Target, a head-tail connector protein from Tissierellales: MINLQETKEWLRVDYDEDDTQIQLLIDTAETYLRDSIDDFDIKLVNDKFKNKAKLVMLVLVTNWYDNREFTELNVDEKVRYTINSLIQQMKHGYYGDINE

Starting design, a minibinder of 88 residues: SLNLSKKAREKFEELKEQVRKWKEEGLSAKEIKPRLLRMITKFLMNPDPDEDFEEFVADIFDLMEKLVELLKGTEEEIEEGLKKFLNQ

Predicted starting complex, target first:
């Protein structure tokens, strides 16, 4: 969904030493959204949903990467509220009528 | 045209002021873009937990979506996007 190079650009990381960790965070973020949103893979065909999902993944990865030395993959309480709010918007957002 | 809640508007003005400072410091559009995107991401990671929380998060995320689209392309296209951003 998001690739390593674009994620590193978002994080402003210009070295390679963390590539394996960053890729793990990318994979974890995708799994997090897939497990949180019913029919995630079906909804990904909608470009608006897909673009929102990519940005939510970047928020997750940014949080986990910035806090990598203080907490493992735990989401800070405020960040968890934000992510849950964004997930609810994605679940209930209007992306066009599927039956149309 | 941006229709933002009061708290989101305050953060939007902070973003614009910071862009002006980065331009005064001599940063190029390509240098400003990633800094700006990380700054708005930080607002999402540390929202004020109050009754307007959901509206704030939605407004800031919508602003972030628009900003990503506005800042695509070459140095010149990003510079034009920053001008449009500052005039909002």

The site on the target is mostly helical. Its hydrophobic middle includes W10, L55, V56, V59, V79 and L86, and is bordered by Y81, the polar T62, N63, T82 and S85, and the charged R12, K52, D66 and K78.

The binder meets this surface with its second and third helices. On helix 2, P34, R35 and R38 lie against target R12, L37 touches target W10, and T41 and M45 cover the area around target T62. Binder R38 and K42 both form salt bridges with target D66. The connecting loop passes target K78, and helix 3 lays F53, V57, F61, M64 and V68 along a strip running from target Y81 to W10.

All structures and outcomes described here come from computation, and none has been checked by experiment. Each trial is built on and compared with the working design, meaning the best one so far.

## Trial 1: P34T and F53H

With P34T in helix 2 and F53H in helix 3, the design ranks worse. T34 gains a hydrogen bond to target R12, but the smaller, more polar H53 keeps only target Y81 and loses S85. Binder E54 also loses its hydrogen bond to target S85, and L44 its packing against target T82. These losses may outweigh the gain, and the starting design stays.

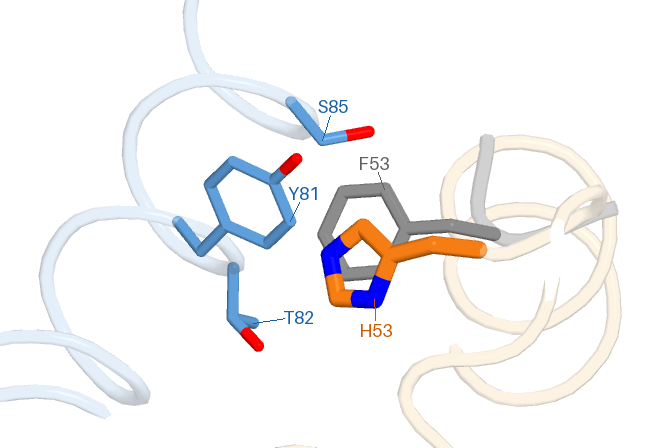
F53H beside target Y81, T82 and S85, with the old side chain in gray, the new one in orange and target residues in blue. Dashes in these pictures mark polar contacts in a single prediction; the text follows the consensus of the predictions, so the two can differ.

## Trial 2: N46Q, P47Q and E65R

Computed binding goes down sharply with N46Q, P47Q and E65R, and the variant cannot be placed reliably on the target. Previously, N46 and P47, where helix 2 becomes a loop, both contacted target K78, while E65 on helix 3 paired with target K52. Arginine would turn that attraction into repulsion, one plausible cause of the drop.

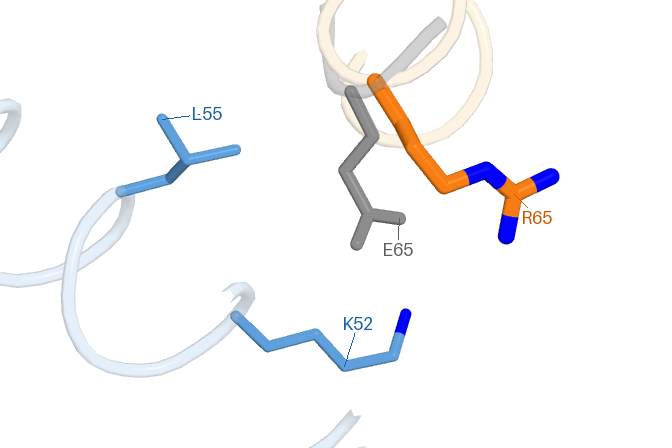
E65R near target K52 and L55, with the variant superimposed on the earlier design's pose.

## Trial 3: R38F, N46W and E65W

The substitutions R38F, N46W and E65W give a far poorer predicted binder, with no dependable bound arrangement. Bulky aromatics replace the salt-bridge partners of target D66 and K52 and the hydrogen-bond partner of target K78. The added hydrophobic surface probably cannot make up for these polar pairings.

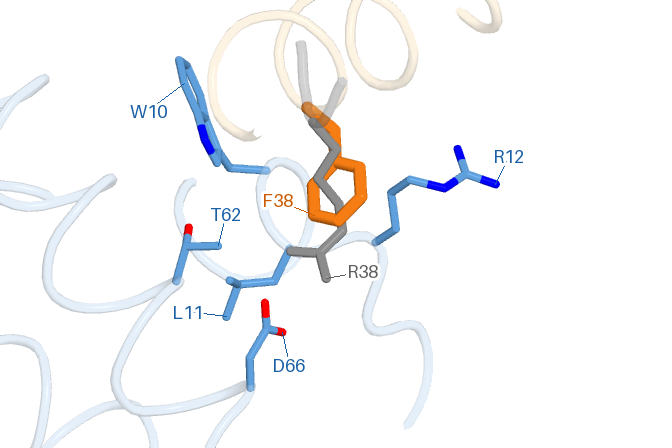
R38F with target W10, L11, R12, T62 and D66.

## Trial 4: R38Y, M45N and V68I

The modelled interaction gets much weaker with R38Y, M45N and V68I. Y38 still reaches target D66, but through a hydrogen bond instead of a salt bridge. N45 retains target N63 and V79 and loses T62, putting a short polar amide where a greasy chain had been. I68 adds target L55 to its contact with W10, apparently too little to compensate.

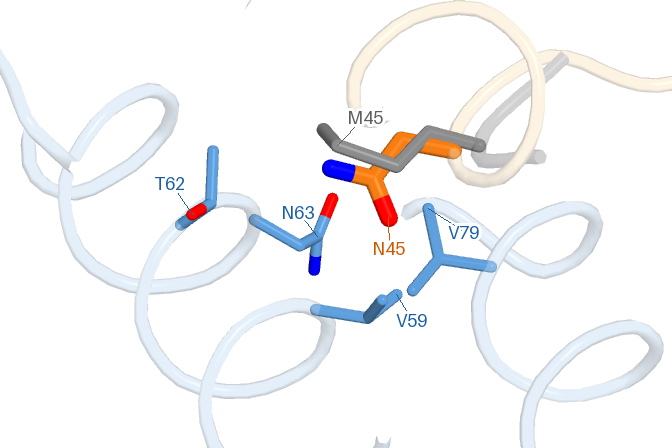
M45N among target V59, T62, N63 and V79.

## Trial 5: E25Q, E31D and M45L

Together, E25Q, E31D and M45L are predicted to be beneficial, and all three enter the working design. Positions 25 in helix 1 and 31 in helix 2 make no consistent target contact before or after. L45 keeps target N63 and V79 and trades T62 for V59. A leucine against two valines is a good hydrophobic match and the likeliest explanation, although its effect is not isolated.

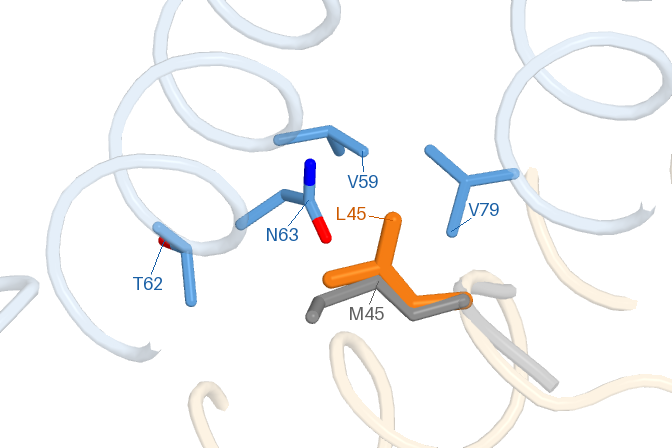
M45L with target V59, T62, N63 and V79.

## Trial 6: R38Q, F61I and E65N

The variant carrying R38Q, F61I and E65N ranks far worse, and its position on the target is uncertain. Neutral amides cannot reproduce the salt bridges to target D66 and K52. Isoleucine also offers less surface than the F61 ring, which spans target K52, L55, V56 and L86. Any of these losses could matter.

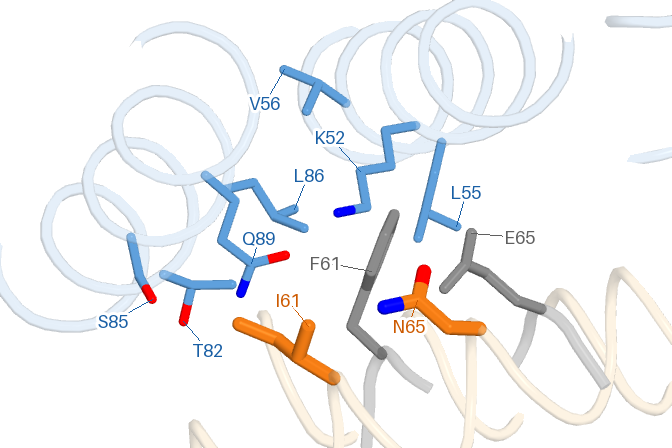
F61I and E65N facing target K52, L55, V56, L86 and their neighbours.

## Trial 7: R35L, F61Y and E65D

Combining R35L, F61Y and E65D is predicted to be strongly deleterious, and no trustworthy complex emerges. L35 removes a positive charge next to target R12, which in principle should help. However, Y61 would bring a hydroxyl into a largely nonpolar patch, and the shorter D65 may struggle to reach target K52.

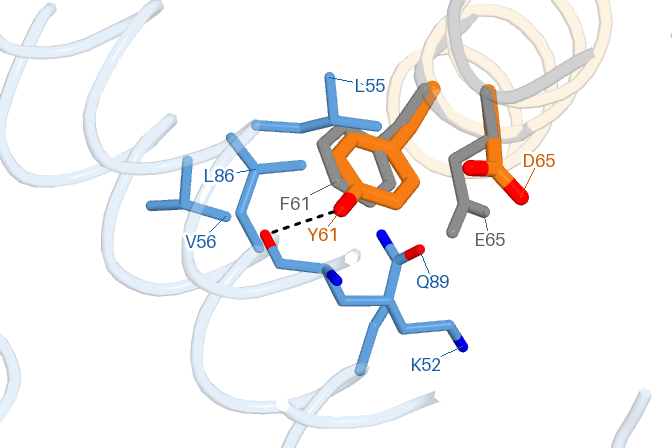
F61Y and E65D with target K52, L55, V56, L86 and Q89.

## Trial 8: R35D and F61Y

With R35D and F61Y, computed binding falls steeply. D35 turns the like-charge approach to target R12 into a salt bridge, although binder R38 stops packing on that arginine. Y61 loses target V56, and nearby E65 loses its salt bridge to target K52. The hydroxyl may disturb how the ring sits, a reading that also fits trial 7.

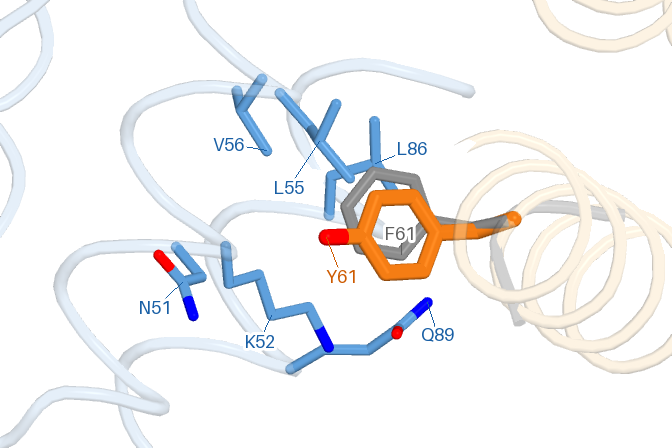
F61Y amid target N51, K52, L55, V56, L86 and Q89.

## Trial 9: L44A, M64E and E65Q

A much poorer predicted binder results from L44A, M64E and E65Q, with no well-defined placement. In the working design, M64 rests on target W10, L55 and V59, where burying a carboxylate should be costly. Q65 gives up the charge that pairs with target K52. L44 bonds to target T82 through its backbone, which alanine could in principle still do.

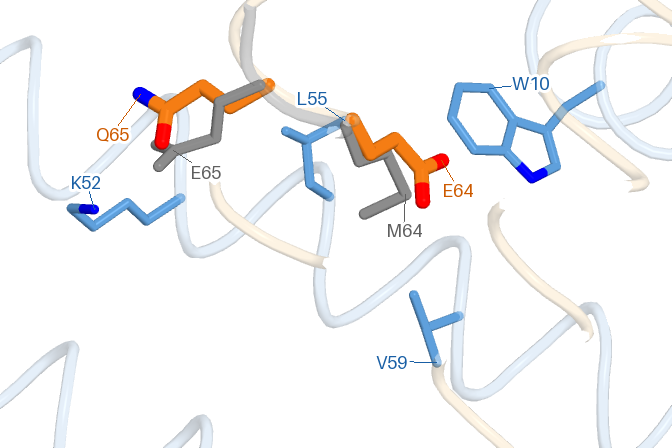
M64E and E65Q near target W10, K52, L55 and V59, with the variant overlaid on the earlier design's pose.

## Trial 10: L45I and V57R

The pair L45I and V57R ranks far worse. I45 touches the same target residues as leucine, so the contacts reveal no penalty there. R57 leaves target L86 and lies against Y81, T82 and S85, while binder F53 loses target Y81 and E54 its bond to target S85. A long, charged side chain seems to crowd its neighbours where a compact valine fitted.

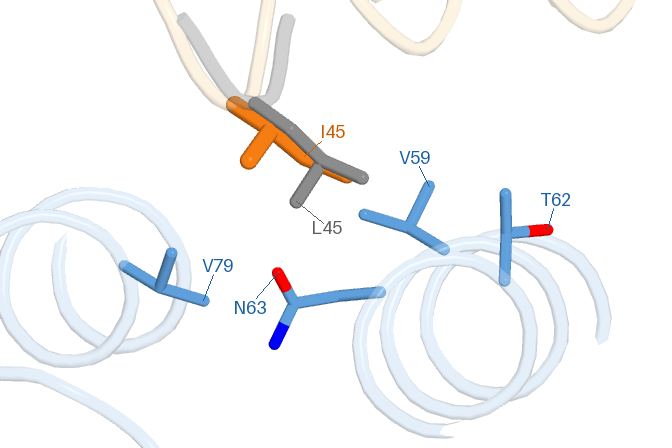
L45I beside target V59, T62, N63 and V79.

## Trial 11: L45Y and E54V

L45Y and E54V make the modelled interaction much weaker and leave the binding geometry unresolved. Tyrosine may be too large for the space leucine fills among target V59, N63 and V79. On helix 3, valine cannot supply the hydrogen bond that E54 makes with target S85.

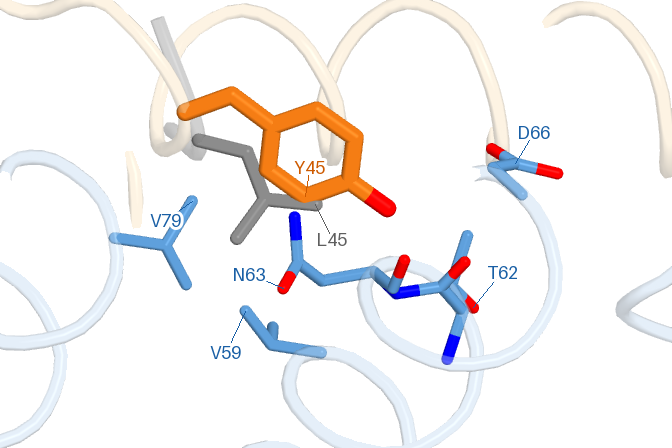
L45Y with target V59, T62, N63, D66 and V79.

## Trial 12: R35M, L45F and F61I

Computed binding drops a long way with R35M, L45F and F61I, and the binder finds no convincing orientation. M35 removes the like charge beside target R12. The other two substitutions keep their positions hydrophobic but enlarge one and shrink the other, suggesting that shape matters as well as greasiness.

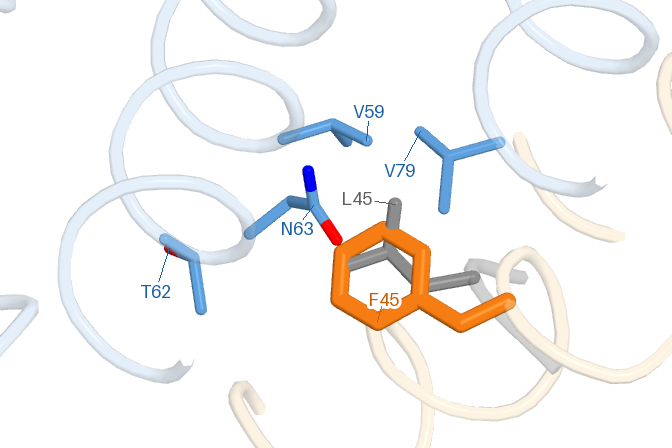
L45F near target V59, T62, N63 and V79.

## Trial 13: P34F and P47D

P34F with P47D is predicted to be roughly neutral, so neither is kept. F34 extends beyond target R12 to E9 and W10, while D47, like the proline before it, only grazes the target. New salt bridges join binder K30, D31 and D48 to target E9, R12 and K78, respectively. The contacts do not explain why these gains bring no improvement.

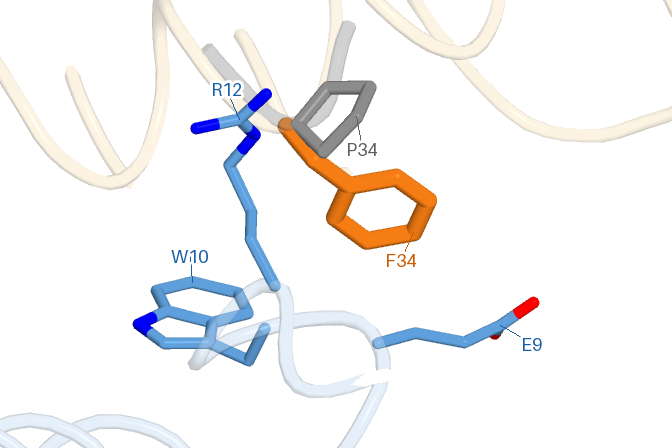
P34F beside target E9, W10 and R12.

## Trial 14: L44I and E54S

The design ranks worse with L44I and E54S. I44 preserves the backbone hydrogen bond to target T82, whereas the short S54 loses the bond to target S85 and only brushes S85 and Q89. That loss may contribute, as may the lower helix-forming tendency of both new residues.

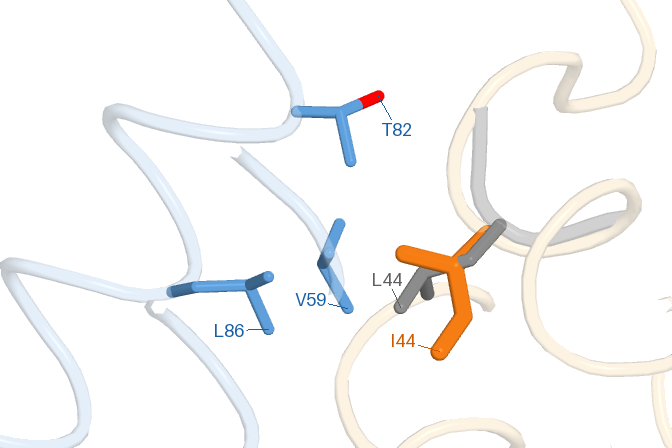
L44I with target V59, T82 and L86.

## Trial 15: L37N and P47A

The modelled interaction gets stronger with L37N and P47A, and both are carried forward. N37 lies against target W10 as leucine did, and A47 in the loop hardly reaches the target. The gains appear nearby: binder T41 hydrogen-bonds to target W10, R38 rests on target L11, and P49 meets target Y81. The substitutions may let helix 2 and the loop settle more favorably, though their shares cannot be separated.

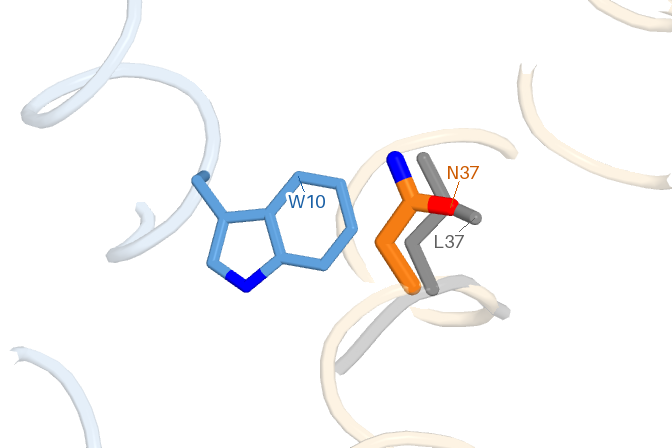
L37N next to target W10.

## Trial 16: P34T, D48E and F53H

P34T, D48E and F53H yield a better predicted binder, which becomes the working design. T34 adds a hydrogen bond to target R12, and binder D31 gains a salt bridge to the same residue. In the loop, E48 pairs with target K78, where the shorter aspartate had no lasting contact. H53 stays against target Y81 and hydrogen-bonds to T82, although binder E54 loses its bond to target S85.

P34T and F53H ranked worse as a pair in trial 1. The difference could come from D48E, from the substitutions adopted in between, or from both: the value of a substitution depends on its surroundings.

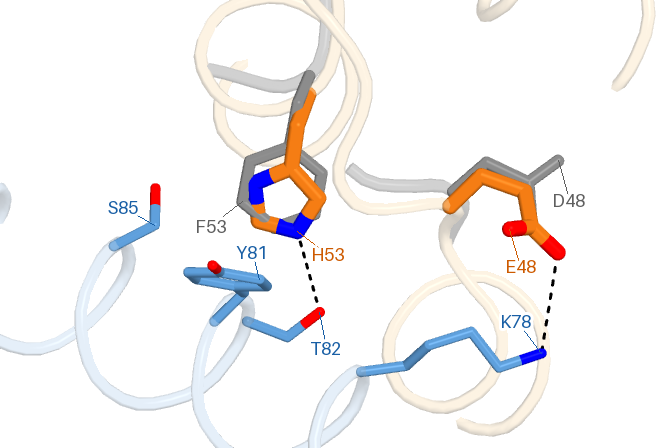
F53H and D48E with target K78, Y81, T82 and S85.

## Trial 17: D31W, T34Y and H53E

D31W, T34Y and H53E are together predicted to be highly deleterious and are not kept. W31 and Y34 both lie against target R12, but the salt bridge and hydrogen bonds from these positions disappear, as does the bond from binder R38 to the backbone of target L11. E53 scarcely reaches target Y81 and T82. Bulk appears to be a poor replacement for the polar network, though the loss at position 53 may count as well.

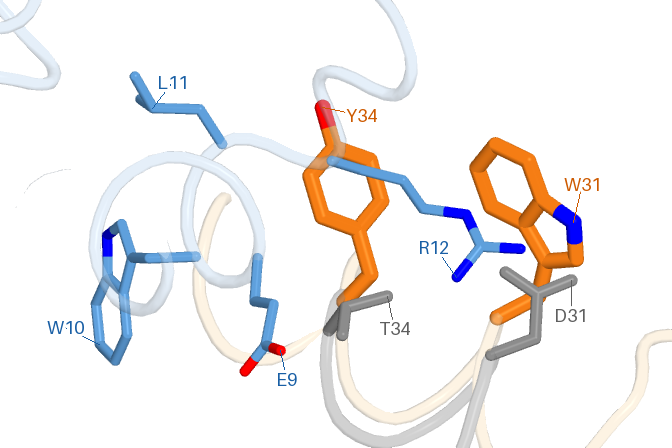
T34Y and D31W near target E9, W10, L11 and R12.

## The resulting design

The best design is the one from trial 16, which ranks far better than the start. It carries E25Q, E31D, P34T, L37N, M45L, P47A, D48E and F53H.

Its sequence: SLNLSKKAREKFEELKEQVRKWKEQGLSAKDIKTRLNRMITKFLLNAEPDEDHEEFVADIFDLMEKLVELLKGTEEEIEEGLKKFLNQ

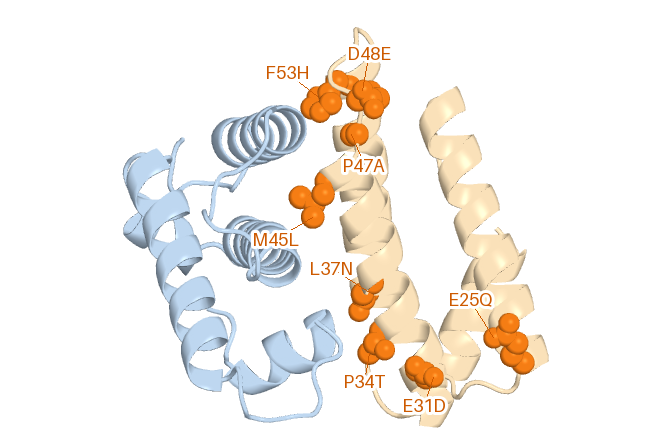
The whole final complex, with the target in pale blue, the binder in pale orange and side chains that differ from the start as orange spheres.

## What this target wants

The predictions favor a closely fitted hydrophobic centre. Binder L45 sits against target V59 and V79, a compact V57 against target L86, and F61 across target L55, V56 and L86, while M64 and V68 cover target W10.

Around that centre they favor complementary polar groups: positive R38 and K42 for target D66, glutamates at 48 and 65 for target K78 and K52, and D31 and T34 for target R12. Hydrogen bonds from binder T41 to target W10, and from H53 and the L44 backbone to target T82, complete the pattern.

Because every trial changes several residues, the warnings are inferences. Every variant that replaces R38, F61 or E65 ranks far worse, as do those with a charge at 57 or 64, or with asparagine, isoleucine or an aromatic ring at 45. The predictions favor keeping those salt bridges and hydrophobic shapes, avoiding bulky rings in place of polar partners, and seeking gains through modest changes along helix 2, the loop and the start of helix 3.